# A minibinder against an AraC effector-binding domain

The target was an AraC effector-binding domain-containing protein, and its sequence here may be just one domain. Its site combined strands rich in aromatic residues, flanking helices and acidic loops.

Target sequence: MEPEIKSKSVFTVVGMKYRGKNENNEVPQFWDKFVPRMNEIKHAVGPAYGVMDNYDEKSGEFDYVAGLEVDSTADIPKGMVSMDVPERTYAVFTCTLPTLFEAFQHAYKTWLPQSGYKRAEGPEFEFYDENFNPEDENSKMYIYIPVVKT

Starting binder, a 91-residue minibinder: SRLFDPNSPRGRAITHSVFFIFLAAAHREYERLKRELGEGNRAEIRRRMREKGRRLRARFRRQLERMGFSEEQIETQLADLKASQERLMQQ

The binder laid its first helix across the site, with further contacts from its N-terminal loop and its other two helices. None of these binders was made or tested; all structures and binding effects were computed. Each step applied one or more swaps to the parent, the best design up to that point. Swaps always refer to binder positions.

## The first helix and its surroundings

Step 1 combined D5M, R12W and D80W, and predicted affinity for the target stayed level with the parent. Binder Arg12 had formed a salt bridge with target Glu23 and hydrogen bonds with Lys21 and Asn22. Trp12 gave these up and rested against Asn22 and Phe62. Binder Trp80 spread from target Pro28 to Asn25 and Gln29, while Met5 grazed target Phe101. Added packing may have offset the lost polar contacts. The parent was kept.

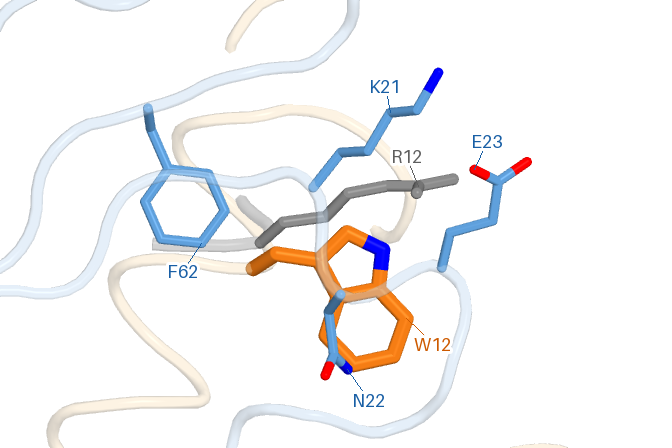
R12W beside target Lys21, Asn22, Glu23 and Phe62, with the old side chain gray, the new one orange and target residues blue. Throughout, dashed lines are the polar contacts of just the one model drawn; the text goes by what most predictions agree on, which may be fewer bonds.

Under A13V, R62Y and Q91I in step 2, computed affinity held steady. Binder Val13 sat against target Met52 and Phe62, as alanine had, suggesting room for a slightly larger group. Binder Tyr62 traded a salt bridge with target Glu137 for packing on Pro98, and Ile91 lost contact with target Pro36. None was carried forward.

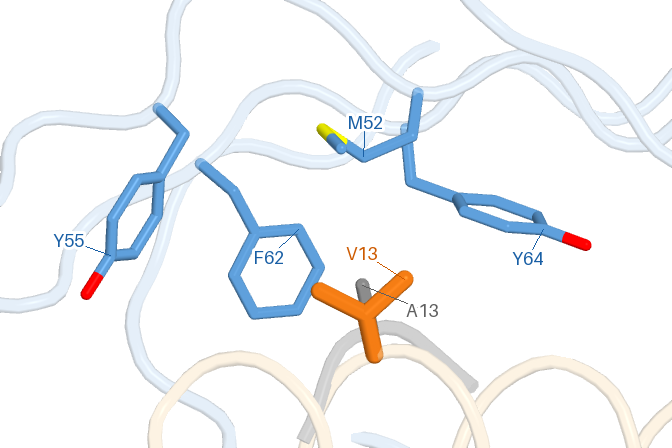
A13V among target Met52, Tyr55, Phe62 and Tyr64.

With I14W, I21A and H27F in step 3, binding was expected to decrease sharply, and no reliable bound arrangement emerged. In the parent, binder Ile14 had nestled against target Leu100, Phe101 and Phe104, Ile21 against Leu97, Tyr128, Phe132 and Pro134, and His27 against Val35 and Pro36. Tryptophan might have crowded the first patch and alanine underfilled the second, but no single swap could be blamed.

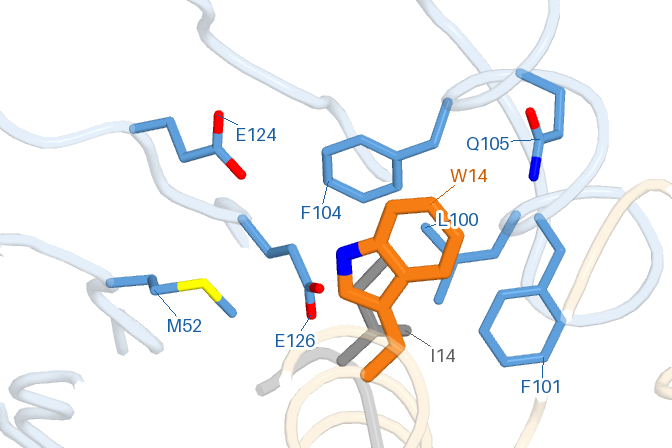
I14W near target Met52, Leu100, Phe101, Phe104, Gln105, Glu124 and Glu126.

Step 4 brought R12Q, S17V and I21R, under which the modelled interaction was strongly disfavoured. This variant could not be placed with confidence either. Valine lacked the hydroxyl with which binder Ser17 had hydrogen-bonded to target Tyr64 and Glu126. Arg21 brought a charge to a hydrophobic patch, and Gln12 could not form a salt bridge with target Glu23. Any of these might have contributed.

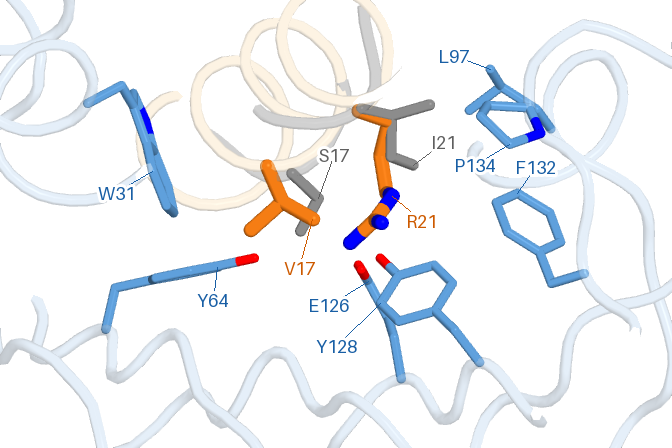
I21R and S17V, laid onto the earlier design's pose, with target Trp31, Tyr64, Leu97, Glu126, Tyr128, Phe132 and Pro134.

For I14L in step 5, predicted affinity rose relative to the parent. Binder Leu14 kept isoleucine's contacts with target Leu100, Phe101 and Phe104 and also reached Met52, while binder His16 gained a hydrogen bond to target Asn22. Leucine branches farther from the backbone, which may have suited the patch in this parent. The variant became the new parent.

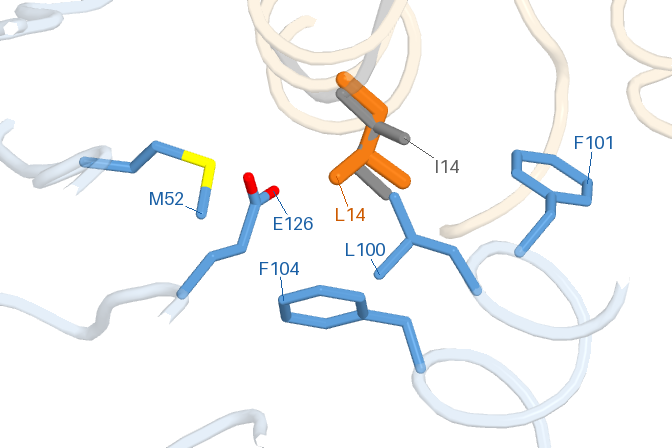
I14L with target Met52, Leu100, Phe101, Phe104 and Glu126.

Under P6V, L14I and F19Y in step 6, computed affinity went up. Binder Val6 packed against target Phe101, which proline had only brushed. Tyr19 lay on target Val27, Pro28 and Trp31, like the phenylalanine before it. The restored Ile14 now reached target Met52 too, so that contact did not require leucine. Firmer packing on Phe101 was a plausible contributor, though it was not isolated. This variant became the parent.

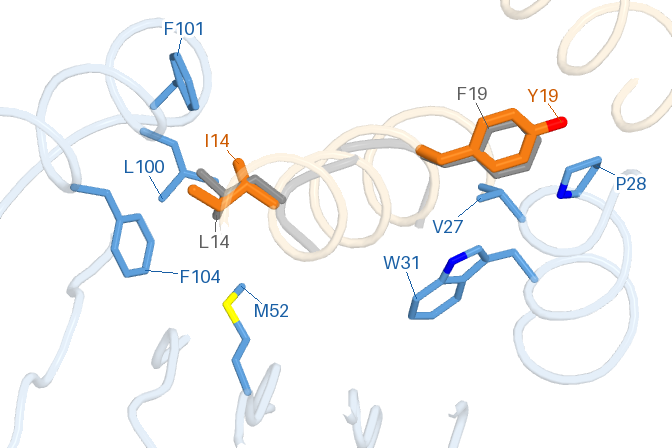
L14I and F19Y with target Val27, Pro28, Trp31, Met52, Leu100, Phe101 and Phe104.

## Polar contacts along the first two helices

With Y19F, H27Y and R66Y in step 7, binding was expected to decrease. Binder Phe19 kept the same neighbours, and Tyr27 added target Met38 to Val35 and Pro36. Binder Arg66 had formed a salt bridge with target Glu102 and a hydrogen bond to the Pro98 backbone; Tyr66 lost both and bonded to Glu137 instead. Removing a positive charge beside an acidic residue may have hurt, but the other swaps could have shared the cost. The parent stayed.

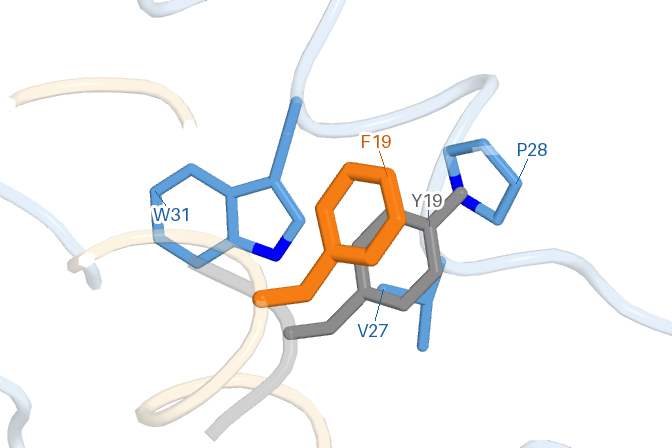
Y19F against target Val27, Pro28 and Trp31.

Under K52R in step 8, the modelled interaction was essentially unaffected. Lysine and arginine at this position in the binder's second helix both formed a salt bridge with target Glu135. Either positive side chain appeared to serve, and Lys52 was retained.

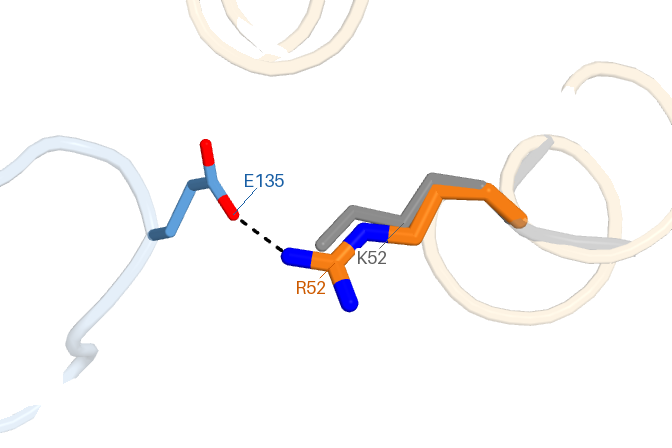
K52R beside target Glu135.

For R12H with Q63R in step 9, predicted affinity fell steeply. In this parent, binder Arg12 had hydrogen-bonded to target Asn22 and the Gly60 backbone. The shorter His12 still touched Asn22 and Phe62 but made neither bond. Binder Gln63 had bonded to the backbone of target Leu97, whereas Arg63 left that residue and paired with Glu137. The new salt bridge apparently did not make up for the losses, and the pair was dropped.

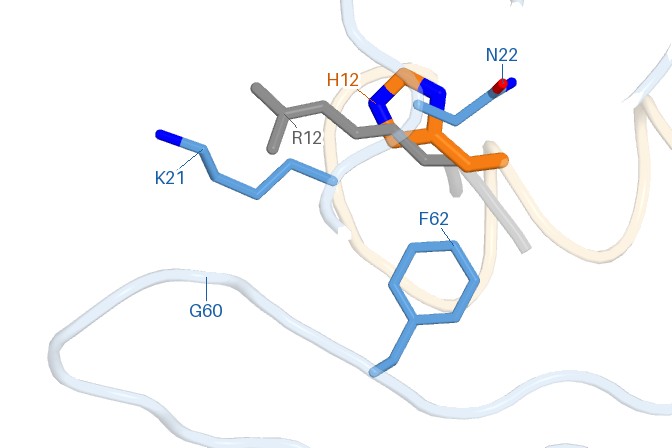
R12H with target Lys21, Asn22, Gly60 and Phe62.

Under R10Y in step 10, computed affinity went down by a large margin. Binder Arg10 had packed against target Tyr55, Phe104 and Tyr108, hydrogen-bonded to Tyr108 and formed a salt bridge with Glu124. Tyr10 made only glancing contact with Tyr108 and Glu124. Arginine's long, flexible chain and charged tip probably suited this mix of rings and acid, despite the like charge of target Arg119 nearby. Arg10 stayed.

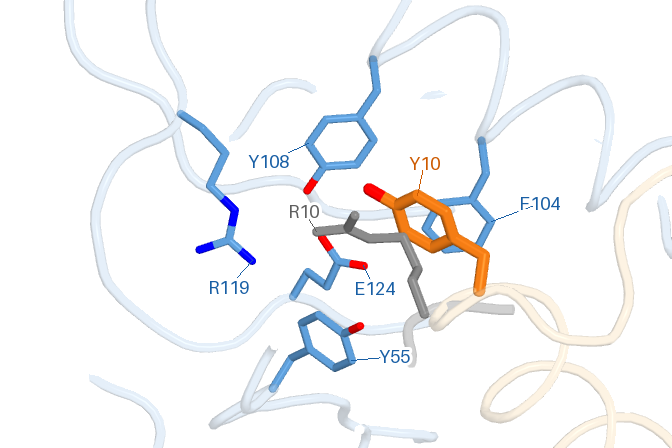
R10Y among target Tyr55, Phe104, Tyr108, Arg119 and Glu124.

With H16A in step 11, binding was expected to decrease. Binder His16 had occupied a pocket lined by target Tyr18, Val27, Phe30, Trp31, Phe62 and Tyr64, hydrogen-bonding to Asn22 and Trp31. Alanine kept only the Val27 contact and a backbone hydrogen bond to Trp31. The pocket seemed to reward a ring that could both fill space and make polar bonds, and His16 was kept.

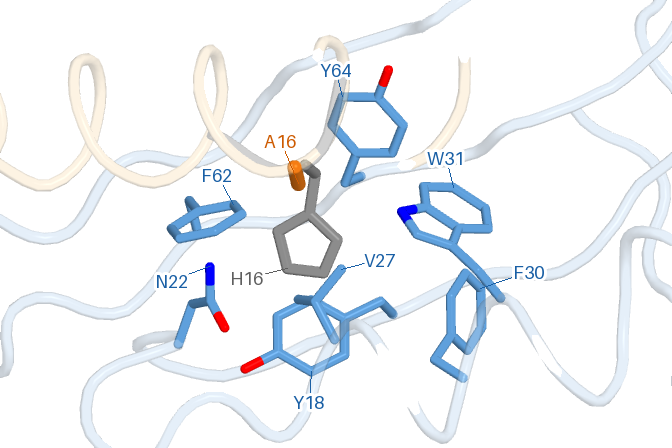
H16A with target Tyr18, Asn22, Val27, Phe30, Trp31, Phe62 and Tyr64.

Under R12I in step 12, the modelled interaction was disfavoured. Binder Ile12 preserved the packing on target Lys21, Asn22 and Phe62 but lost the hydrogen bonds to Asn22 and Gly60. Those bonds may have mattered, although Trp12 had gone without hydrogen bonds at no net cost, with other swaps and an earlier parent. Size or reach may therefore have counted as well. Arg12 remained.

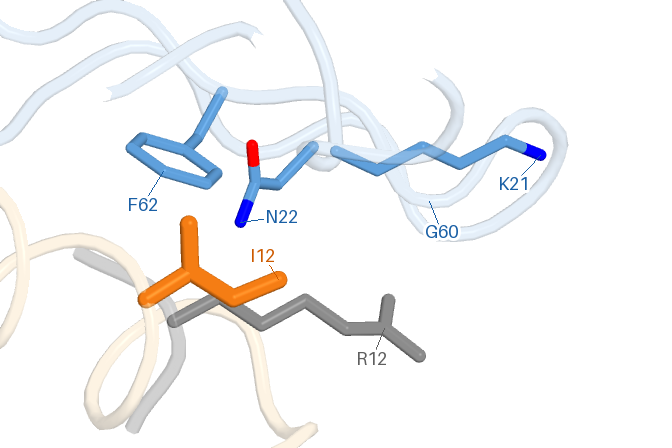
R12I with target Lys21, Asn22, Gly60 and Phe62.

## The rim of the interface

For D5E with D80E in step 13, predicted affinity fell. Both swaps lengthened an acidic side chain without changing its partner: binder Glu5 still skimmed target Phe101, and Glu80, in the third helix, still rested on target Pro28. These contacts did not explain the decline, and both aspartates were retained.

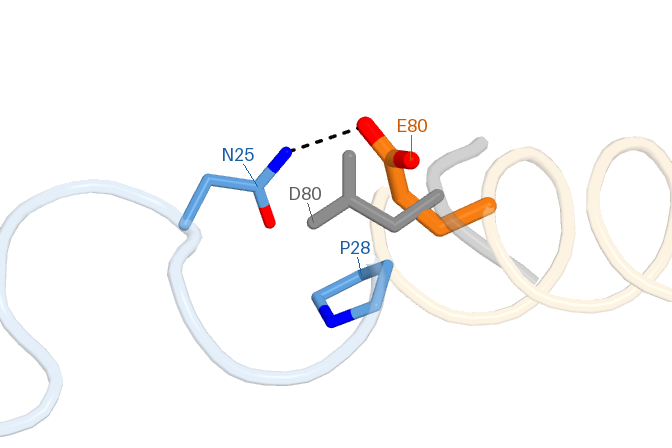
D80E near target Asn25 and Pro28.

Under H27V in step 14, computed affinity went down sharply. Binder His27 had lain against target Val35 and Pro36, while valine reached only Val35. Hydrogen bonds from binder Arg12 and His16 to target Asn22 also disappeared. The small local change hardly accounted for so large a drop; valine's weak preference for helices may have added to it. The swap was discarded.

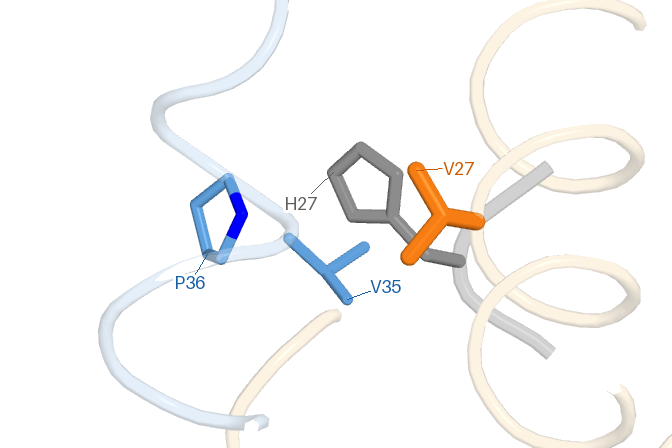
H27V beside target Val35 and Pro36.

With R28K in step 15, binding was expected to stay level with the parent. Binder Arg28 had only brushed target Pro134, and lysine made no lasting contact. The swap preserved the charge and had little interface to disturb. It was not adopted.

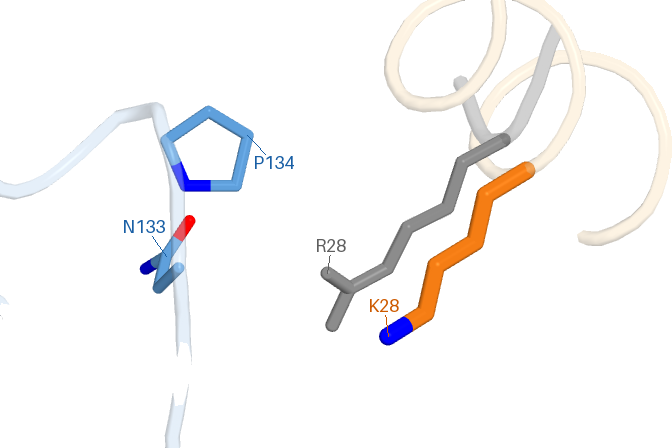
R28K near target Asn133 and Pro134.

Under F4M in step 16, the modelled interaction was about unchanged. In the binder's N-terminal loop, Met4 covered target Phe101, Phe104 and Gln105 as phenylalanine had, and added a backbone hydrogen bond to Gln105. A flexible hydrophobic chain seemed able to stand in for the ring, but Phe4 stayed.

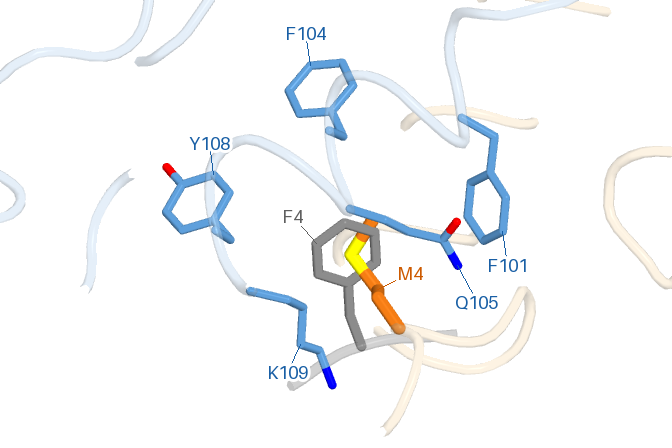
F4M with target Phe101, Phe104, Gln105, Tyr108 and Lys109.

For L23M with E29Y in step 17, predicted affinity rose. Binder Leu23 had packed on target Trp31 and Val35, whereas Met23 only lightly touched these and Asp32. Binder Glu29 had made no steady contact, and Tyr29 just reached target Glu135. Nearby, binder Arg28 gained a salt bridge to Glu135, and Ala24 settled against target Pro134. Removing a negative charge may have let the helix engage this acidic loop, though neither swap was tried alone. Both were carried forward.

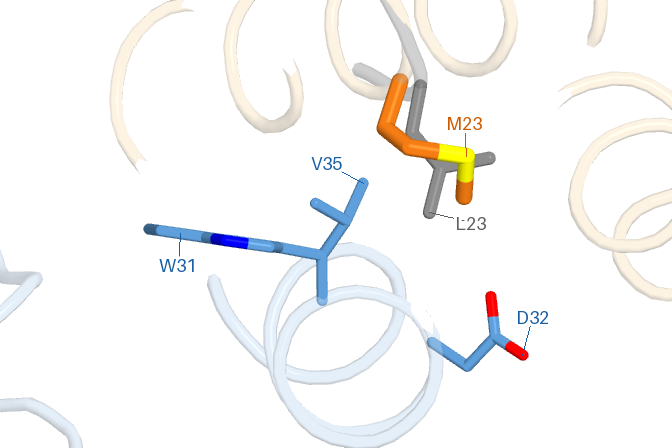
L23M with target Trp31, Asp32 and Val35.

## The whole interface

The variant from step 17 was the best overall, differing from the start by P6V, F19Y, L23M and E29Y. Its interface was modelled with confidence, and it was predicted to bind far better than the starting design.

Final sequence: SRLFDVNSPRGRAITHSVYFIFMAAAHRYYERLKRELGEGNRAEIRRRMREKGRRLRARFRRQLERMGFSEEQIETQLADLKASQERLMQQ

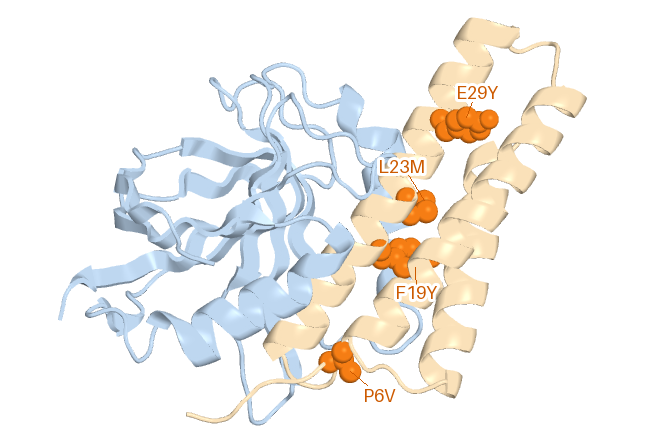
The final complex, with the target pale blue, the binder pale orange and side chains that differ from the start as orange spheres.

The predictions favoured a first helix that matched both the hydrophobic and polar parts of the site. Single swaps gave the clearest support to binder Arg10 between target aromatics and Glu124, Arg12 beside Asn22 and Gly60, His16 in the aromatic pocket, and His27 near Val35. Position 14 suited leucine or isoleucine against target Leu100, Phe101 and Phe104, and position 4 accepted phenylalanine or methionine.

With less direct evidence, the models favoured a small hydroxyl at binder position 17 for target Tyr64 and Glu126, aromatics at 19 and 20 against Trp31, an aliphatic side chain at 21, and Gln63 bonded to the target Leu97 backbone. Around the rim, binder Arg28, Arg32, Lys52, Arg59, Arg66 and Arg87 complemented the target's acidic residues.

The predictions argued against tyrosine at binder position 10, isoleucine at 12, alanine at 16 and valine at 27. Combined swaps also urged caution over a bulky ring at 14, a tiny or charged residue at 21, and longer acids at 5 and 80. Overall, they favoured keeping the central packing and hydrogen bonds intact while presenting positive charge to the target's acidic rim.